# Reading a minibinder against a sialyltransferase, one substitution at a time

The surface this binder covers is an exposed strand edge on the target, with greasy helix faces beside it. The target is a truncated alpha-2,3-sialyltransferase from bacteria, an enzyme of the family that transfers sialic acid onto sugars. The binder is a 64-residue minibinder: its first strand pairs with the target's strand, and its long second helix lies across the target's helices.

Structures and outcomes alike are computed, not measured: each substitution's effect is inferred from how a structure prediction model scores the interface.

Target sequence: MKKVIIAGNGPSLKEIDYSRLPNDFDVFRCNQFYFEDKYYLGKKCKAVFYNTILFFEQYYTLKHLIQNQEYETELIMCSNFNLAHIENENFLKNFYDYFPDARLGYDFFKQLKEFNAYFKFHEIYFNQRITSGVYMCAVAIALGYKEIYLTGIDFYDNGGGVCF

Starting binder, the first parent: MKFDMIVMRPDGTDVPRENIEDLLREAEESKESKEKREGMVAAFKQLLVLVKDMKKRDEEERRQ

In silico complex, binder last:
Amino acid sequence: MKKVIIAGNGPSLKEIDYSRLPNDFDVFRCNQFYFEDKYYLGKKCKAVFYNTILFFEQYYTLKHLIQNQEYETELIMCSNFNLAHIENENFLKNFYDYFPDARLGYDFFKQLKEFNAYFKFHEIYFNQRITSGVYMCAVAIALGYKEIYLTGIDFYDNGGGVCF
Amino acid sequence: MKFDMIVMRPDGTDVPRENIEDLLREAEESKESKEKREGMVAAFKQLLVLVKDMKKRDEEERRQ
Repeated sequence: MKKVIIAGNGPSLKEIDYSRLPNDFDVFRCNQFYFEDKYYLGKKCKAVFYNTILFFEQYYTLKHLIQNQEYETELIMCSNFNLAHIENENFLKNFYDYFPDARLGYDFFKQLKEFNAYFKFHEIYFNQRITSGVYMCAVAIALGYKEIYLTGIDFYDNGGGVCF
Repeated sequence: MKFDMIVMRPDGTDVPRENIEDLLREAEESKESKEKREGMVAAFKQLLVLVKDMKKRDEEERRQ
């Protein structure tokens, strides 16, 4: 059975006791997870996710971290939605030419037809985006994970930072 | 085979998929700022839709 922990970068990430996780789980990380003050979930990631806007810069930062043996990842995912009003069409069209060892996450996200329809409806009518954490959950489901643990998902309040 | 989605909490009172609706109700009644409340509510509603998709995929696999 495929198991994954999906980690946001919120304060609860460092407050949770991970010894209660089952053995043999994959790790999803996102954004600037590498600013952590220790390896809360180890160095080995199954996937690391970045949005389209930051992808160009973050991809090269991540490659540098891998070259320096600070982290490892099997997958590098762009968290795209395939929405022309928020995403650069030339970036998406040429993505695999620029980043042949990365993947467009929408290729997985779109497999969840009901969730994709729900998201697009709420984006269009309510300007509701999804966070990296929810995106990672959707991709995990598409990749066949049956047991999903969510950590570090603390919603932003200006008095206490939350990342999801 | 059953599937699960578990929201981990610092105090060890982790929330399994069947209780995510409780997290949604807590968020809706939260005394947090409007922005945090709306963000929490949106995320838990989105997770509930994902749980529904997980269940459909698991049922389809059992029938094949």

In the starting model, binder residues 4 to 8 run along target residues K146 to L150. Binder L50 sits among the target's F115, C137, A138 and I141, while binder D14, K56 and E61 form salt bridges with the target's R20, E114 and K146.

## Round 1: D4->I

Binder D4 is on the first strand. Its backbone hydrogen-bonds with the backbone of target K146 and I148, but its side chain has no listed partner.

Here D4->I is predicted to raise binding. The pose shifts, so I4 now pairs with the backbone of I148 and L150, and its side chain packs against Y149. A greasy side chain probably suits a place beside an aromatic ring better than an acid does. I4 is carried forward into the new parent.

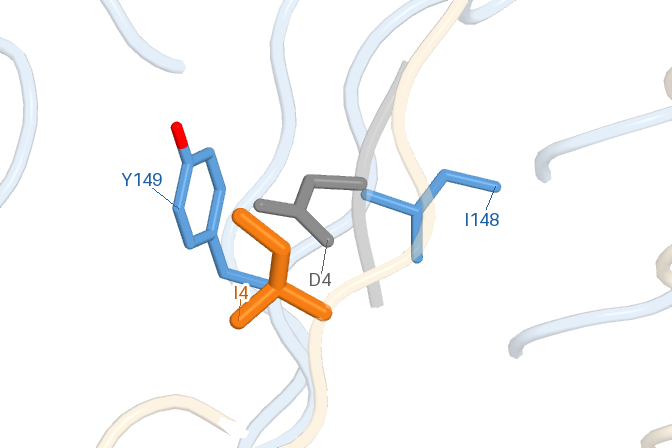
D4->I up close, with the old binder laid onto the new pose: old side chain gray, new one orange, target residues I148 and Y149 blue. Only one of the repeated predictions is pictured each time, with dashes for its possible hydrogen bonds; the text goes by what most predictions agree on, which may be fewer bonds.

## Round 2: F3->S, I4->D, P16->L, N19->E

In the parent, binder F3 packs on target C137 and I148, and I4 pairs with the strand and covers Y149. P16 and N19, both in loops, have no steady partner on the target.

The binder is likely looser than the parent, by prediction. S3 touches nothing steadily. D4 gains a salt bridge with target R20 and a hydrogen bond from its own backbone to T151, while L16 and E19 remain without contacts. Lost greasy packing at 3 and 4 may outweigh the new salt bridge, though four changes came together. The parent stays.

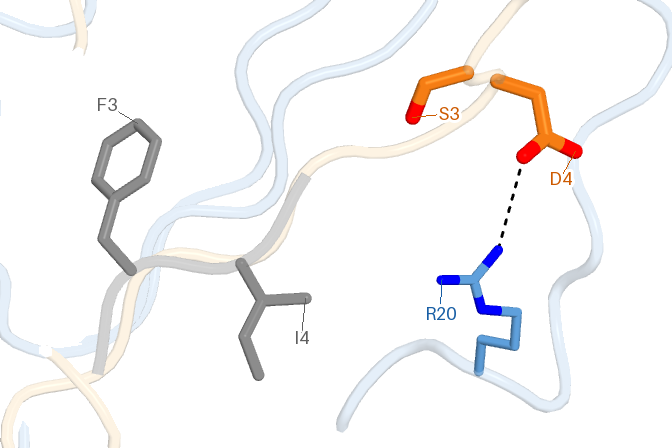
I4->D and F3->S, with the old binder laid onto the new pose and target residue R20 drawn.

## Round 3: M1->K, D14->G, M40->Y, L50->R

Binder M1 only grazes target K146. D14 forms a salt bridge with R20, M40 packs on F155, and L50 fills the pocket of F115, C137, A138 and I141.

Swapping in this set is predicted to leave a much weaker binder of the target. The model settles on no reliable placement, so new contacts can't be read. One plausible cause is the charged arginine at 50, facing a greasy pocket, but nothing here isolates it. The parent stays.

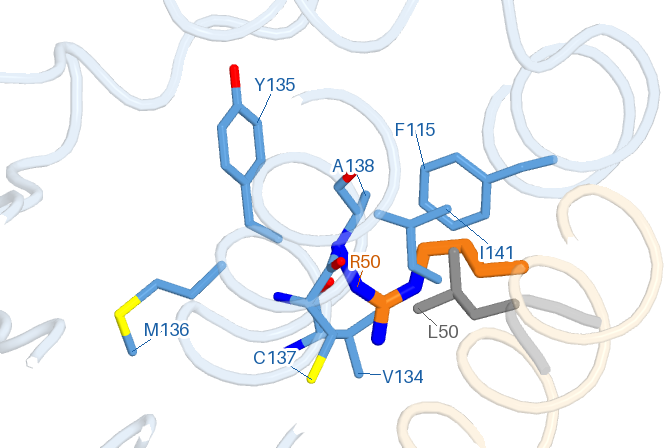
L50->R, with target residues F115, V134, Y135, M136, C137, A138 and I141 drawn.

## Round 4: F3->M, A42->F, M54->L, D58->I

Binder F3 packs on target C137 and I148, and A42 on Q128. M54 reaches I141, K146 and I148, and D58 holds a salt bridge with K146.

Note on this set: binding goes down sharply, according to the prediction. M3 has no steady contact, F42 adds H122 to Q128, and L54 keeps I141 and K146. I58 still lies against K146, but an uncharged side chain can't form the salt bridge, which may be part of the cost. The parent stays.

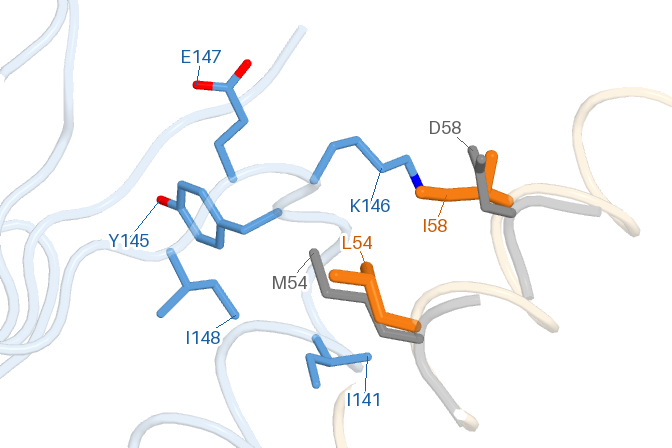
M54->L and D58->I, with target residues I141, Y145, K146, E147 and I148 drawn.

## Round 5: F44->M, Q46->R, L47->R, K56->R

All four sit on the binder's second helix. F44 packs on target F155. Q46 packs on F115 and I130 and hydrogen-bonds to Q128 and to the backbone of R129. L47 packs on V134, C137 and L150, and K56 pairs with E114.

Here the set is predicted to lower binding by a wide margin. Again no trustworthy pose emerges. Placing a charge at 47, where leucine meets greasy residues, is a likely problem, though the four changes can't be separated. The parent stays.

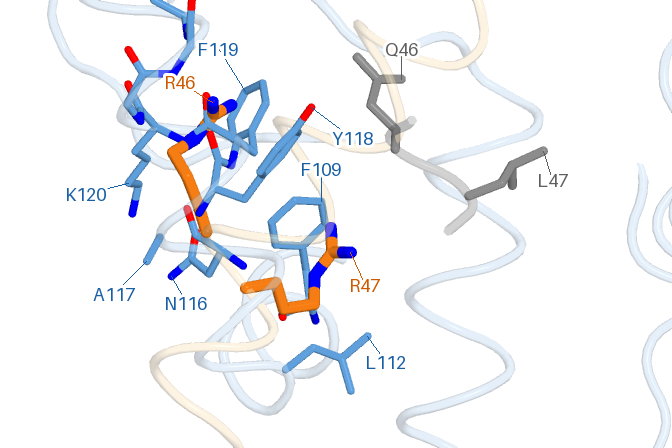
L47->R and Q46->R, with the variant laid onto the earlier pose and target residues F109, L112, N116 to F119 and K120 to E123 drawn.

## Round 6: G39->R

Binder G39 is on the second helix and has no steady contact with the target.

The model rates this binder as likely looser than the parent. R39 finds no steady partner either, while binder F3 and M5 both gain packing on target L150. The contacts don't explain the drop. The parent stays.

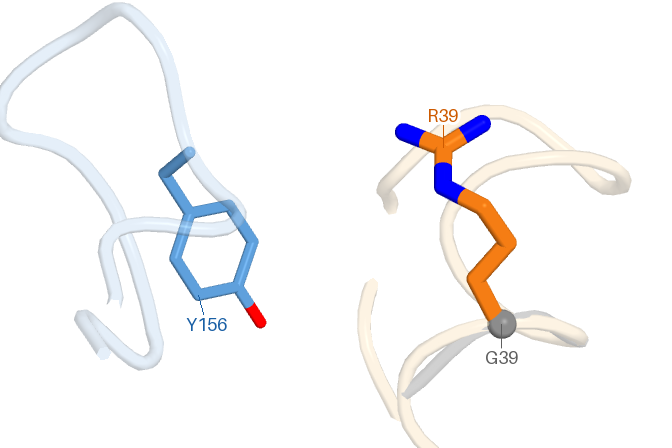
G39->R, with target residue Y156 drawn.

## Round 7: A43->D

Binder A43, also on the second helix, packs on target F155.

Swapping in A43->D is predicted to leave a far weaker binder. D43 hydrogen-bonds to T131 and lies against V134, but the F155 contact is gone. An acid probably fits poorly beside greasy residues, even with one new hydrogen bond. The parent stays.

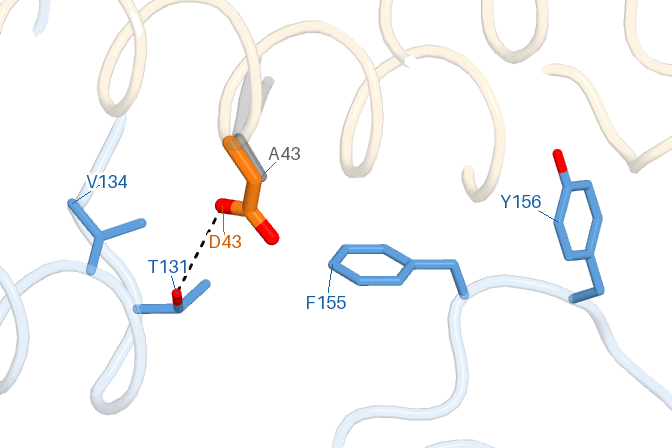
A43->D, with target residues T131, V134, F155 and Y156 drawn.

## Round 8: K36->N, L47->T, L50->K, E61->N

Binder K36 lies loosely near target F155, Y156 and D157. L47 packs on V134, C137 and L150, L50 on F115, C137, A138 and I141, and E61 pairs with K146.

Note on this set: predicted binding goes down, and by a lot. No dependable pose comes back. Polar or charged side chains at 47 and 50 plausibly suit that greasy ground badly, but the set doesn't show which change matters most. The parent stays.

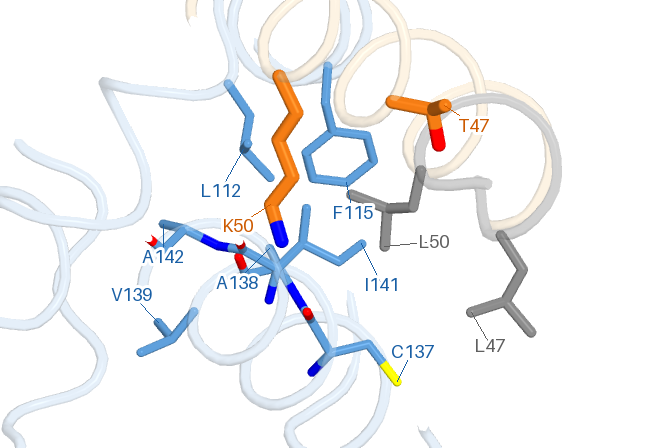
L47->T and L50->K, with the variant laid onto the earlier pose and target residues L112, F115, C137 to V139, I141 and A142 drawn.

## Round 9: M5->I, K36->E, G39->R, A42->L

Binder M5, on the strand, packs on target I153 and F155. K36 only skims F155, Y156 and D157, G39 touches nothing steadily, and A42 packs on Q128.

Here the set is predicted to raise binding. I5 now packs on I148 and L150. The side chain of E36 hydrogen-bonds to the backbone of D157, despite the like charge nearby. R39 still has no partner, and L42 stays on Q128. Isoleucine's greasy fit on the strand may help, but credit can't be assigned within the set; G39->R alone was predicted to hurt. All four are carried forward, alongside I4.

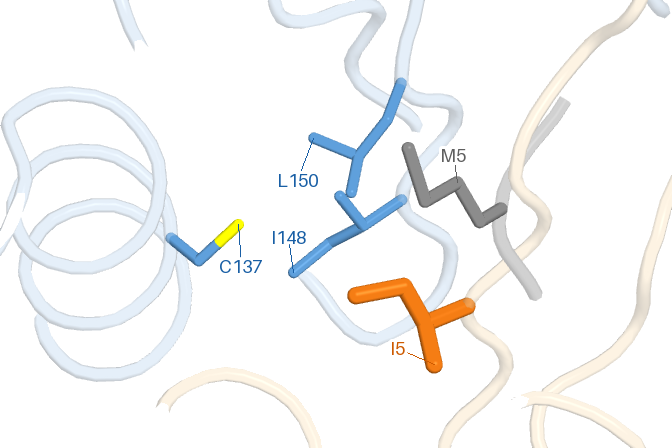
M5->I, with the old binder laid onto the new pose and target residues C137, I148 and L150 drawn.

## Round 10: P10->W

Binder P10, in the loop after the strand, packs on target S12, E15 and I16.

By prediction, the binder is likely much looser than the parent. The pose shifts, and W10 leaves all three residues, only brushing K146. Tryptophan is probably too bulky for proline's place. The parent stays.

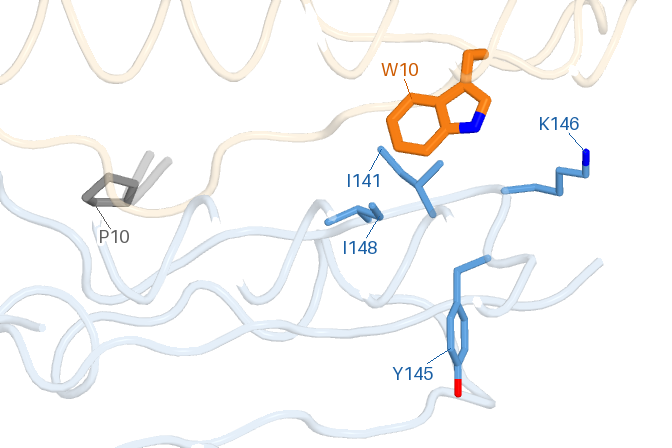
P10->W, with the old binder laid onto the new pose and target residues I141, Y145, K146 and I148 drawn.

## Round 11: F3->Y, I4->G, I6->Q, K56->R

Binder F3 packs on target I141 and K146. I4 and I6 pair with the strand while covering E147 and Y149 respectively, and K56 pairs with E114.

Swapping in this set is predicted to leave a far weaker binder. Y3 keeps K146 but loses I141. G4 keeps its backbone pairing without the packing on E147, and Q6 and R56 keep their listed contacts. Less greasy surface on the strand may contribute, but the contacts don't account for so large a drop. The parent stays.

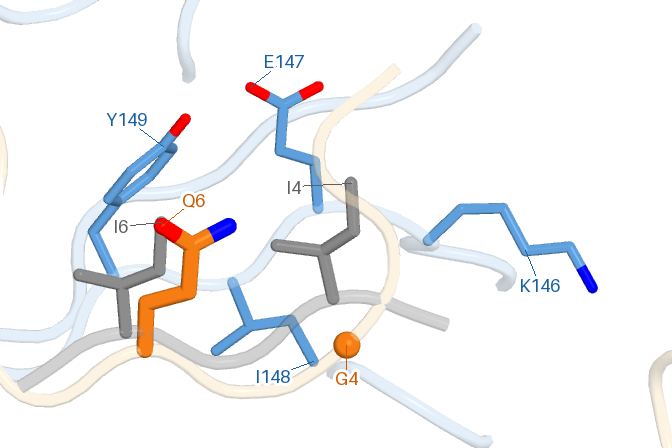
I6->Q and I4->G, with target residues K146, E147, I148 and Y149 drawn.

## Round 12: E35->D, L42->I, F44->Y, V49->N

Binder E35 has no steady contact. L42 packs on target Q128, F44 barely meets I153, and V49 packs on F115 and Y118.

Note on this set: binding is predicted to go down, again by a large step. All four positions keep the same partners as before. A polar asparagine against F115 and Y118 is one possible cost, but the contact picture leaves the result largely unexplained. The parent stays.

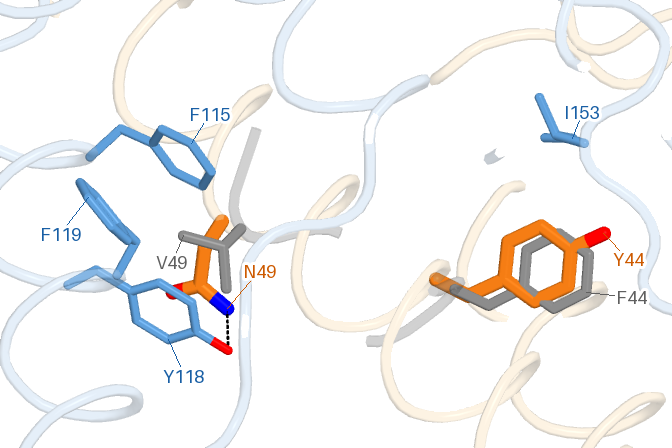
V49->N and F44->Y, with target residues F115, Y118, F119 and I153 drawn.

## Round 13: F3->L, M8->A, P10->W, K56->M

Binder M8 packs on target I16, Y18, R20, L21, Y149 and L150, and its backbone pairs with L150. F3 covers I141 and K146, P10 sits on S12, E15 and I16, and K56 pairs with E114.

Here the set is predicted to lower binding greatly. L3 packs only on I148, A8 only on S12, W10 on nothing steady, and M56 keeps E114 without the salt bridge. Alanine is likely too small to replace methionine's broad packing, though P10->W alone already predicted a large loss. The parent stays.

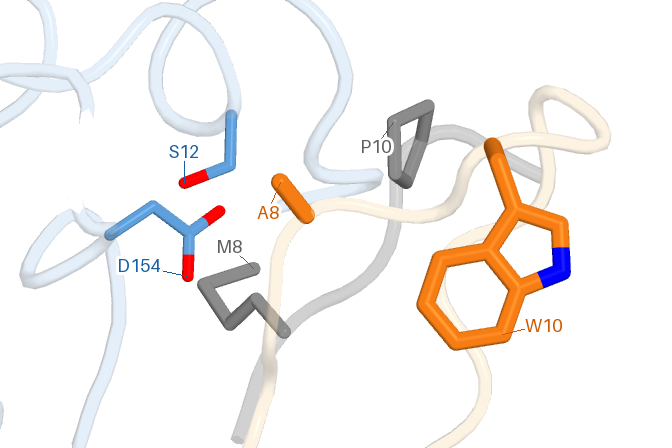
M8->A and P10->W, with the old binder laid onto the new pose and target residues S12 and D154 drawn.

## Round 14: D14->E, L42->Y, A43->R, D53->I

Binder D14 pairs with target R20, and L42 packs on Q128. A43 lies lightly near T131, V134 and F164, and D53 packs on F115.

The binder is likely looser than the parent in the model's view. E14 loses R20 and hydrogen-bonds to the backbone of I16. Y42 adds Y118 and H122, R43 hydrogen-bonds to the backbone of D154 and packs on F155, and I53 adds E114. The lost salt bridge may matter, but more contacts clearly don't guarantee a better prediction. The parent stays.

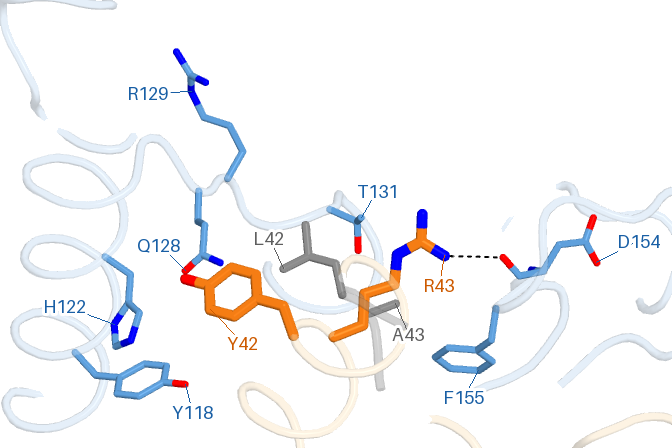
L42->Y and A43->R, with target residues Y118, H122, Q128, R129, T131, D154 and F155 drawn.

## Round 15: F3->T

Binder F3, just ahead of the strand, packs on target I141 and K146.

Swapping in F3->T is predicted to leave a weaker binder. T3 keeps K146 but no longer reaches I141. A smaller, more polar side chain probably gives up useful greasy contact. The parent stays.

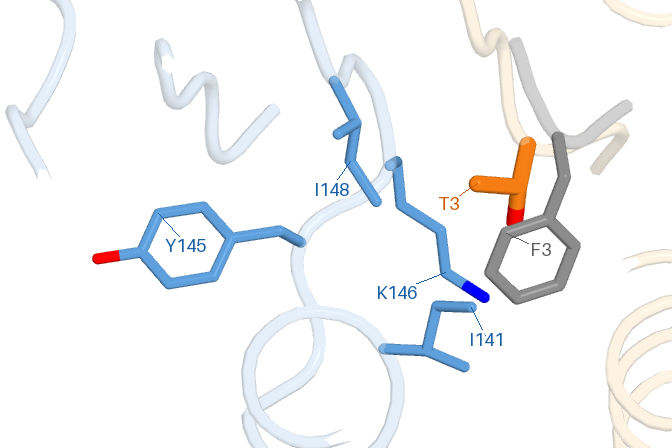
F3->T, with target residues I141, Y145, K146 and I148 drawn.

## Round 16: R9->L, E32->V, L42->F, L50->F

The backbone of binder R9 hydrogen-bonds to target R20. E32 has no steady contact, L42 packs on Q128, and L50 packs on F115, C137 and I141.

Note on this set: binding is predicted to go down by a large margin. L9 keeps its backbone bond, V32 just grazes D157, and F42 adds H122. F50 gains L112 and A138 but loses C137. Phenylalanine's extra bulk at 50 may be awkward, though the contacts don't settle it. The parent stays.

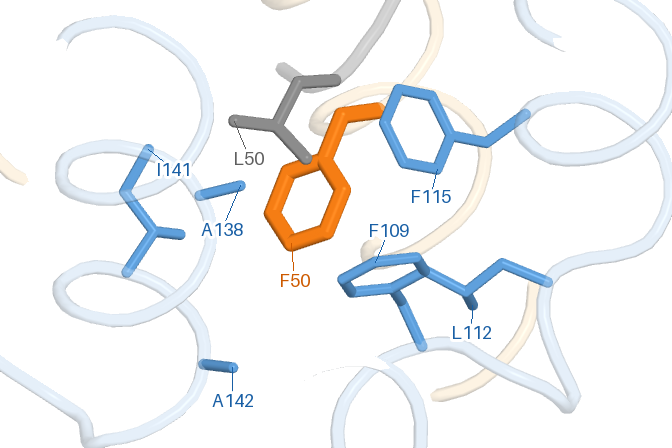
L50->F, with the old binder laid onto the new pose and target residues F109, L112, F115, A138, I141 and A142 drawn.

## The final design, and what this target wants

The best design overall is the parent from round 9, carrying I4, I5, E36, R39 and L42. It is predicted to bind far better than the start, with a confident modelled interface.

Final binder: MKFIIIVMRPDGTDVPRENIEDLLREAEESKESKEERERMVLAFKQLLVLVKDMKKRDEEERRQ

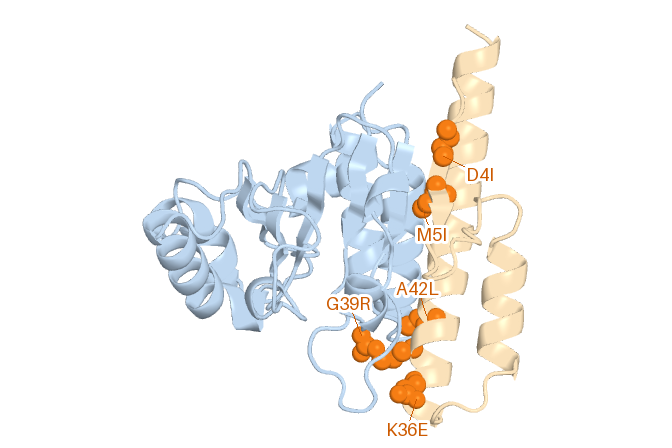
The whole final complex, with the target pale blue, the binder pale orange, and the side chains that differ from the start as orange spheres.

The predictions favor a greasy binder strand along target K146 to L150. Isoleucine at 4 has the clearest support, since it beat aspartate on its own; isoleucine at 5 came in with a favorable set. Keep phenylalanine at 3: threonine alone was worse, and every set replacing it fell too. Keep proline at 10, where tryptophan alone cost a lot, and probably the broad methionine at 8.

On the helix, leucines at 47 and 50 face greasy ground, and every set that replaced either one fell far. Alanine at 43 looks better than aspartate, which failed alone. Valine at 49 also seems worth keeping, on weaker evidence.

For charge, the model favors keeping D14 near target R20, K56 near E114, and D58 and E61 near K146, though no round tests these alone. Position 39 remains unresolved: arginine hurt alone, yet sits in the best design. Above all, avoid charges in the greasy patches, and don't count added contacts as proof of improvement.